The starting design was a 73-residue minibinder that laid its first helix across a largely helical face of its target, the enamine deaminase RidA.

Target sequence: MQALNPLSIAAPFGRYSHGVATRGAGRLVLTSGQLGLRADGSLPEGALEQARQCFANCAAILAEAGLSARDVLRVNAFVTDRAYFADYMAARDAFLAGVEVLPASTLVIVSGFTRPEFLVEVELTAMERA

Starting binder sequence: GILEVRFLLPDSKAWAFYYEFLDFAVRQKNPKSIRPKPLKDPESGASLAIVTIEAESSEDLVAKAEELERRRQ

The two are predicted to dock like this:
Amino acid sequence: MQALNPLSIAAPFGRYSHGVATRGAGRLVLTSGQLGLRADGSLPEGALEQARQCFANCAAILAEAGLSARDVLRVNAFVTDRAYFADYMAARDAFLAGVEVLPASTLVIVSGFTRPEFLVEVELTAMERA
Amino acid sequence: GILEVRFLLPDSKAWAFYYEFLDFAVRQKNPKSIRPKPLKDPESGASLAIVTIEAESSEDLVAKAEELERRRQ
């Protein structure tokens, strides 16, 4: 896994790479978008705790395939308000704290999800290294 | 055998250490033999990581606990 960060464009704003390249064919693992629901169906209050739950759910899915944050190629994330960026980024940065080759990242504001109390959604793409 | 290890963590790093311990777990031959769980002490607010380790020998249990402590560094 190789980070692709050309010096000819502006540096990344945070813990992500502009691109990621892989070698060889490993098992590709994709998560569905994760909302901040706990296993019992309850929803934490606030964007920070929901973002933490999103990443924890993604990590549990990756762990079923024997993968962790170090195997992530791309993070796609969606929030319902610009005010939630800092909370989302705190959860992302904790998830990626031990990662040397940072994944590609997209973060966008959306008008909402299927329920108005959902504030954050996260999906991951990861790949098993050969 | 089963060993439960408790790590007292700085609040600012509790989730980062949880993901580090999870990375260690997924690298094991049996990933479910290492089960980290983040925990917030509701009384003090202190952050704990509890890691359950299953292994066939006491030597293996201790070796895994020592590696988790090394990764906490």

Along that helix, binder W15 rested against target R52 and A56. Y19 sat among target F55, A59, A94 and F95 and hydrogen bonded to the backbone of A56, while L22 met target A59 and V26 covered target A63, G66 and L67. The remaining contacts were mostly polar: binder E20 and D23 formed salt bridges with target R70, R27 paired with target D71, and both D23 and R27 hydrogen bonded to target S68. R71, on the binder's second helix, lay near target R70.

All structures and outcomes described here were computed predictions, and none was measured in a laboratory. Each candidate was compared with the parent, meaning the best design up to that point.

## Candidate 1: R71E

Predicted affinity rose sharply with R71E, in the second helix. The arginine had held a positive charge beside target R70, whereas the glutamate made no lasting contact, so the likely benefit was relief from repulsion. Elsewhere, binder S12 gained a hydrogen bond to target R52 and P36 met target A60. Binder E20 lost its salt bridge, and R27 lost its bond to target S68 and came near R70. This candidate became the parent.

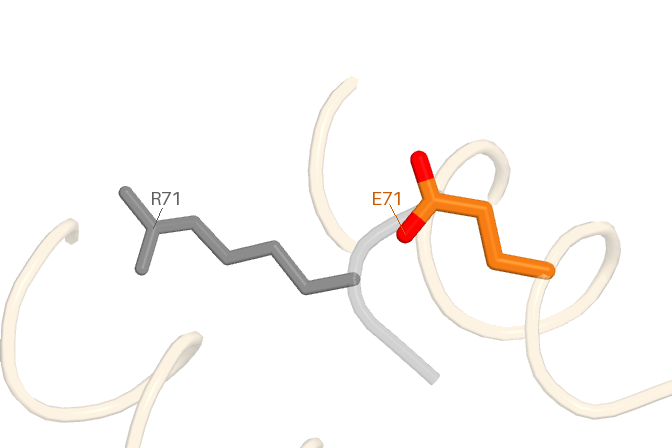
R71E, with the old side chain gray and the new one orange; target residues, blue in close-ups, are too distant to appear here. Only one of the repeated predictions is pictured each time, with dashes for its possible hydrogen bonds; the description keeps to bonds found in a majority of the models.

## Candidate 2: W15Y

W15Y, in the first helix, made predicted affinity fall steeply. Tryptophan had lain against target R52 and A56, and with tyrosine the binder could not be placed reliably. The smaller, more polar ring probably could not replace the broad surface of the indole.

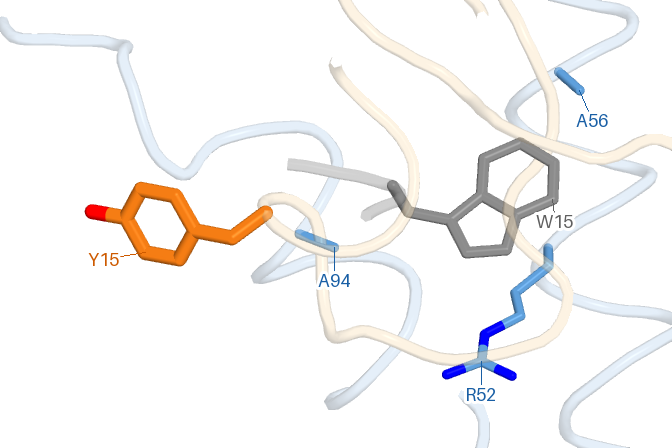
W15Y overlaid on the parent's pose, with target R52, A56 and A94.

## Candidate 3: R27M

With R27M, farther along the same helix, predicted affinity fell a long way. Arginine had formed a salt bridge with target D71, despite the nearby positive charge of R70. The methionine variant had no dependable pose, suggesting that a long side chain without the positive charge was not enough.

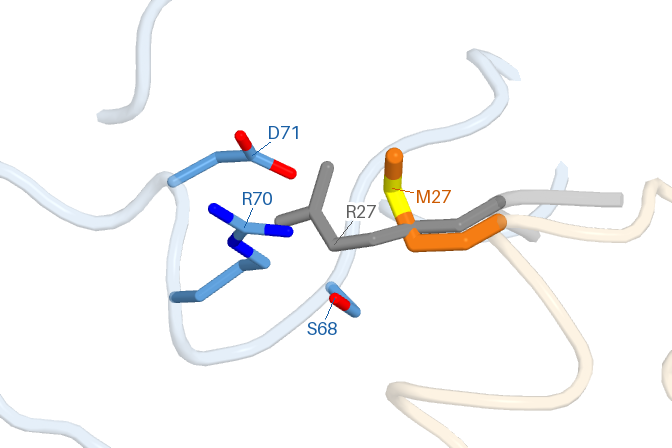
R27M beside target S68, R70 and D71.

## Candidate 4: D23K

The first-helix charge reversal D23K brought a large fall in predicted affinity. Aspartate had hydrogen bonded to target S68 and paired with R70. Lysine would face that arginine with a like charge, which may be why the binder's placement became uncertain.

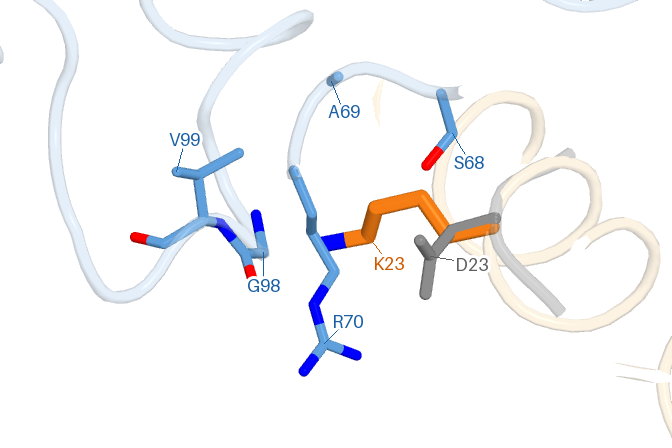
D23K overlaid on the parent's pose, with target S68, A69, R70, G98 and V99.

## Candidate 5: I34Y

Predicted affinity fell sharply for I34Y, in the binder's second strand. Isoleucine had only grazed target A63 and E64, and tyrosine kept no stable contact. So small a change in contacts did not explain the loss, though the β-branched isoleucine may have helped support the binder's own fold.

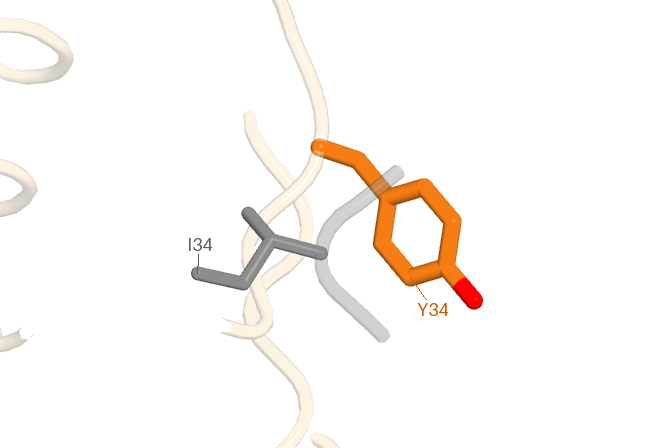
I34Y with the parent overlaid on the new pose and no target residue near enough to draw.

## Candidate 6: P36V

P36V, also in the second strand, caused predicted affinity to fall. Proline had touched both A60 and A63 of the target, but valine reached only A60, and binder S47 lost a hydrogen bond to target E49. The compact ring seemed the better match for this pair of alanines.

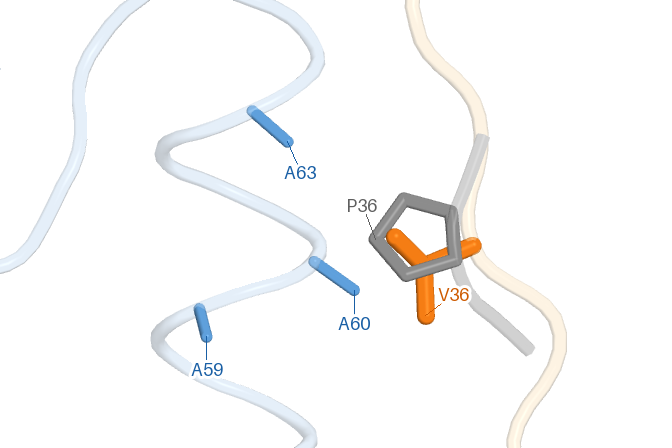
P36V with target A59, A60 and A63.

## Candidate 7: V26A

After V26A in the first helix, predicted affinity fell far below the parent's. Valine had fitted against target loop residues G66 and L67, while alanine merely brushed G66 and S68. Binder R27 lost its salt bridge to target D71, W15 its contact with A56, and S12 its bond to R52, although binder D11 gained a salt bridge to R52. Removing this little hydrophobic bulk apparently unsettled much of the helix.

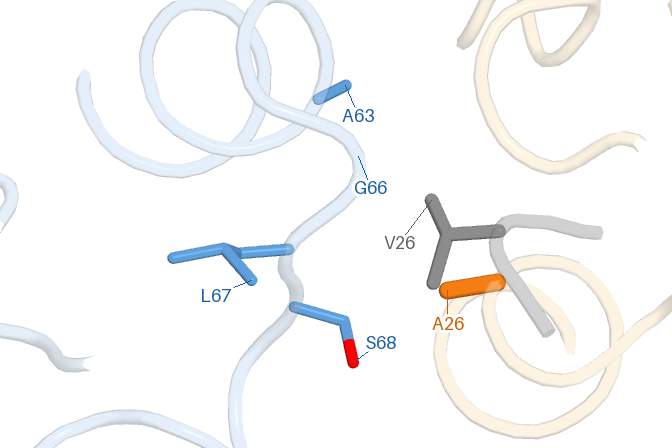
V26A with target A63, G66, L67 and S68.

## Candidate 8: L39Y

The second-strand mutation L39Y led to a fall in predicted affinity. Leucine and tyrosine each made only glancing contact with target R38, so the interface offered no clear explanation.

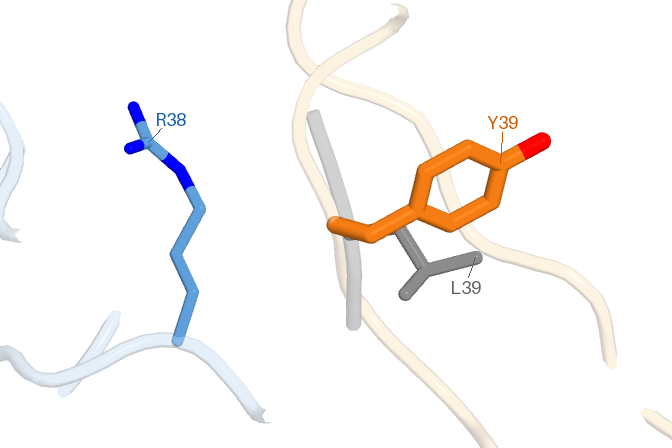
L39Y next to target R38.

## Candidate 9: V26H

Predicted affinity fell with V26H. Histidine kept valine's contacts with target G66 and L67, reached S68 and hydrogen bonded to the G66 backbone, but binder Y19 lost touch with target A94. The larger, more polar ring may have nudged the helix, at a cost that the new hydrogen bond did not repay.

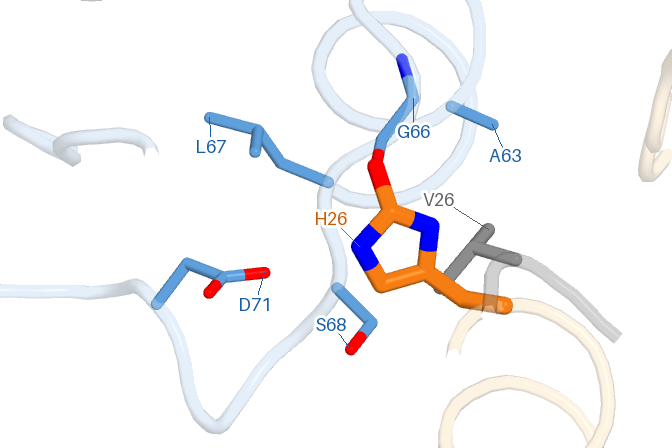
V26H with target A63, G66, L67, S68 and D71.

## Candidate 10: P36I

P36I produced a steep fall in predicted affinity. Like valine at this position, isoleucine held target A60 and let go of A63. New contacts from binder V26 to target S68 and from I34 to A63 did not compensate. Both replacements pointed to a role for proline's shape or its constraint on the backbone, though the contacts left it unclear why isoleucine cost more.

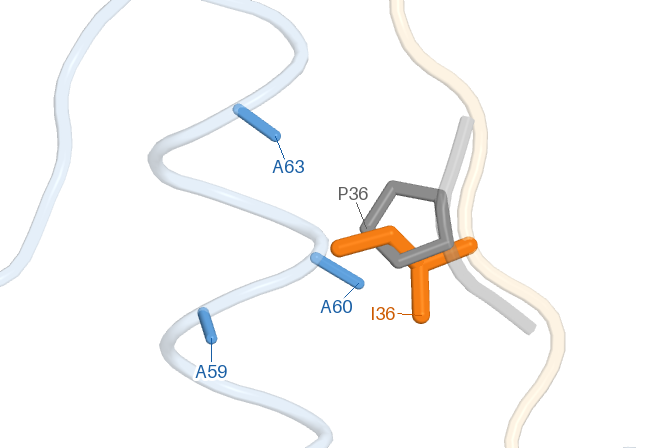
P36I with target A59, A60 and A63.

## Candidate 11: D11Y

With the loop mutation D11Y, predicted affinity fell heavily. Aspartate had been only at the fringe of target R52, yet the tyrosine variant could not be positioned with any certainty. A negative charge near that arginine may have helped, or aspartate may have stabilized the start of the first helix, as it often does in proteins.

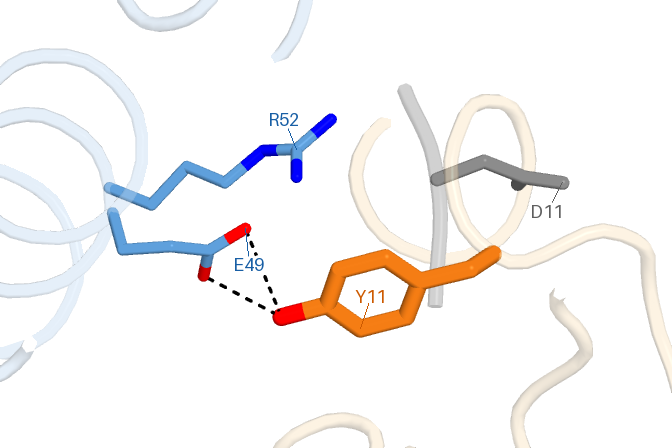
D11Y near target E49 and R52.

## Candidate 12: L39F

Predicted affinity fell by a wide margin for L39F. Leucine's faint contact with target R38 disappeared, binder P36 left target A63, and S12 lost its bond to R52. Binder D11 paired with target R52 but also approached the like-charged E49, while K40 moved away from target R38. Since both aromatic replacements did poorly, a bulky ring here may have disturbed how the strand sat.

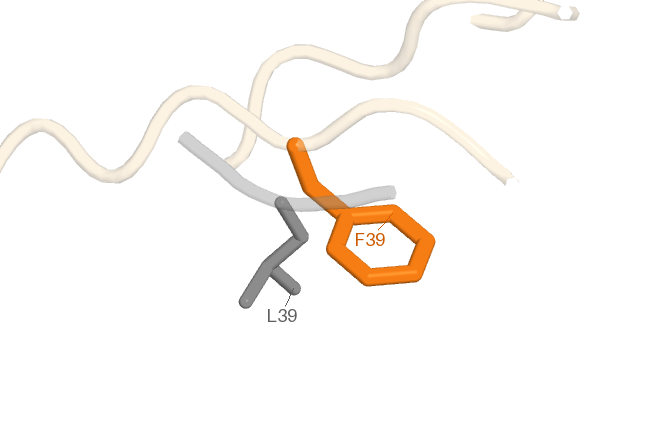
L39F with the parent overlaid on the new pose and no target residue within drawing range.

## Candidate 13: R27E

R27E reversed a charge in the first helix, and predicted affinity fell greatly. No trustworthy pose emerged for a binder that offered target D71 another acid in place of its salt-bridge partner. Although glutamate might have suited nearby target R70, this result and R27M together suggested that pairing with D71 mattered more.

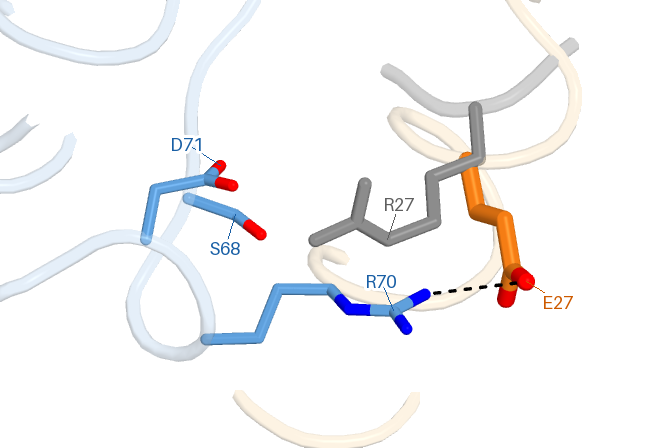
R27E beside target S68, R70 and D71.

## Candidate 14: D23L

A large fall in predicted affinity followed D23L, and the binder's position was left unresolved. Leucine resembles aspartate in outline, but its side chain can neither hydrogen bond to target S68 nor pair with R70. Together with D23K, this implied that the carboxylate itself was what the site favored.

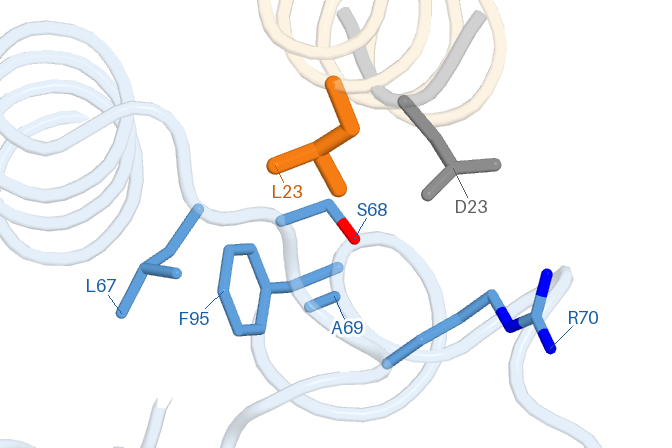
D23L with target L67, S68, A69, R70 and F95.

## Candidate 15: P38M

P38M, in the second strand, made predicted affinity rise. Proline had touched only target A56, and the longer, flexible methionine kept that contact while extending to Q53. Binder I34 also settled against target A63, and K37 against target A39. Binder K40 was no longer in a like-charge pairing with target R38, though S47 lost its bond to target E49. A better-seated strand was a plausible cause, and this candidate, which retained R71E, became the parent.

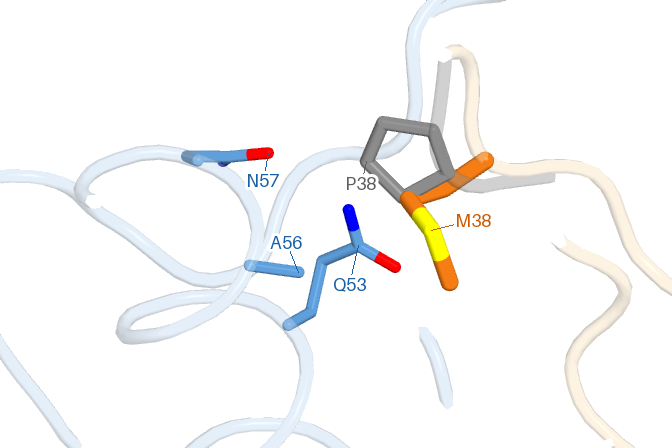
P38M with target Q53, A56 and N57.

## Candidate 16: P31V

Predicted affinity rose with P31V, in the loop between the first helix and the second strand. Neither residue made persistent contact with the target, so the contacts did not account for the gain, although replacing proline may have let the loop relax. The mutation was carried forward with R71E and P38M.

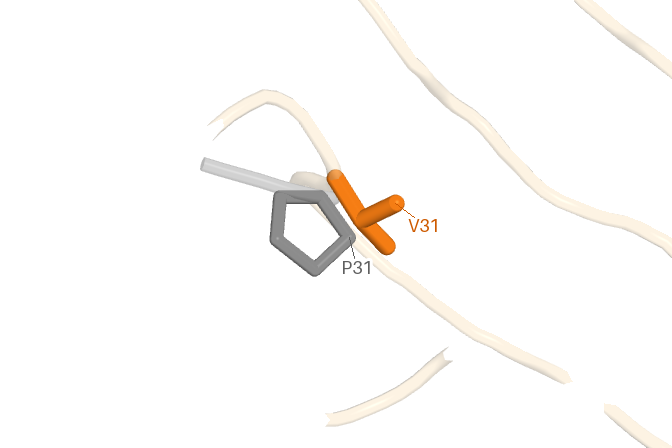
P31V, with no target residue close enough to show.

## Candidate 17: V26L

For V26L, predicted affinity fell. In this parent, valine met target A63, G66 and L67, and leucine traded L67 for S68. Binder Y19 lost contact with target F55, I34 lost target A63, and R27 lost a hydrogen bond to S68. With alanine, histidine and leucine all trailing valine, the site appeared to call for a closely matched size and shape.

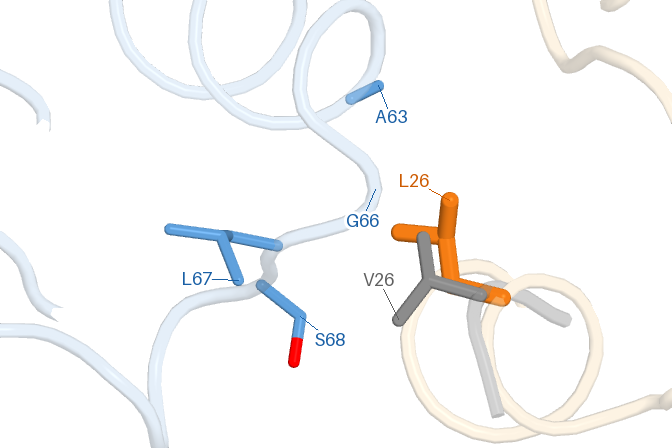
V26L with target A63, G66, L67 and S68.

## The resulting design

The best design overall was candidate 16, which combined R71E, P38M and P31V. Its predicted affinity stood far above that of the starting design, and its interface was modelled with confidence.

Final binder sequence: GILEVRFLLPDSKAWAFYYEFLDFAVRQKNVKSIRPKMLKDPESGASLAIVTIEAESSEDLVAKAEELERERQ

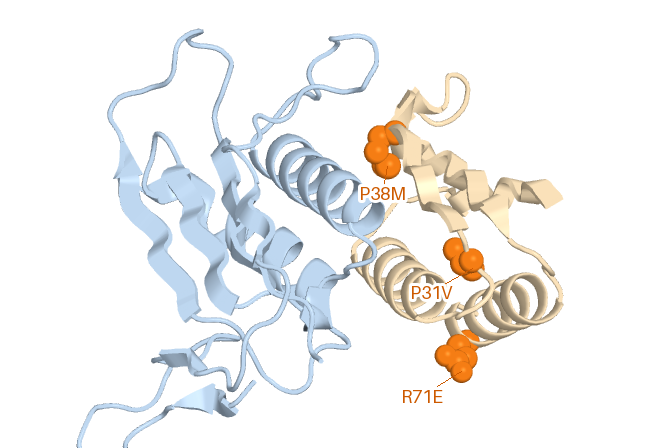
The whole final complex, with the target pale blue, the binder pale orange and the side chains that differ from the start as orange spheres.

## What this target wants

The predictions favored a binder helix with a hydrophobic stretch and a charged end. The hydrophobic stretch used a broad tryptophan at 15 against target R52 and A56, a valine at 26 against A63, G66 and L67, and Y19, which was never varied, among F55, A59, A94 and F95. The charged end did best with aspartate at 23 for target S68 and R70, and arginine at 27 for D71.

On the binder's second strand, the predictions preferred isoleucine at 34 and proline at 36 over the target's alanines, and a longer methionine at 38 reaching target Q53. Binder D11, V31 and L39 were also preferred to the alternatives tried, despite little or no direct contact. The predictions argued against a positive charge at binder position 71 near target R70, removing or reversing the charges at 23 and 27, a smaller ring at 15, shrinking or enlarging residue 26, and aromatic side chains at 11, 34 or 39.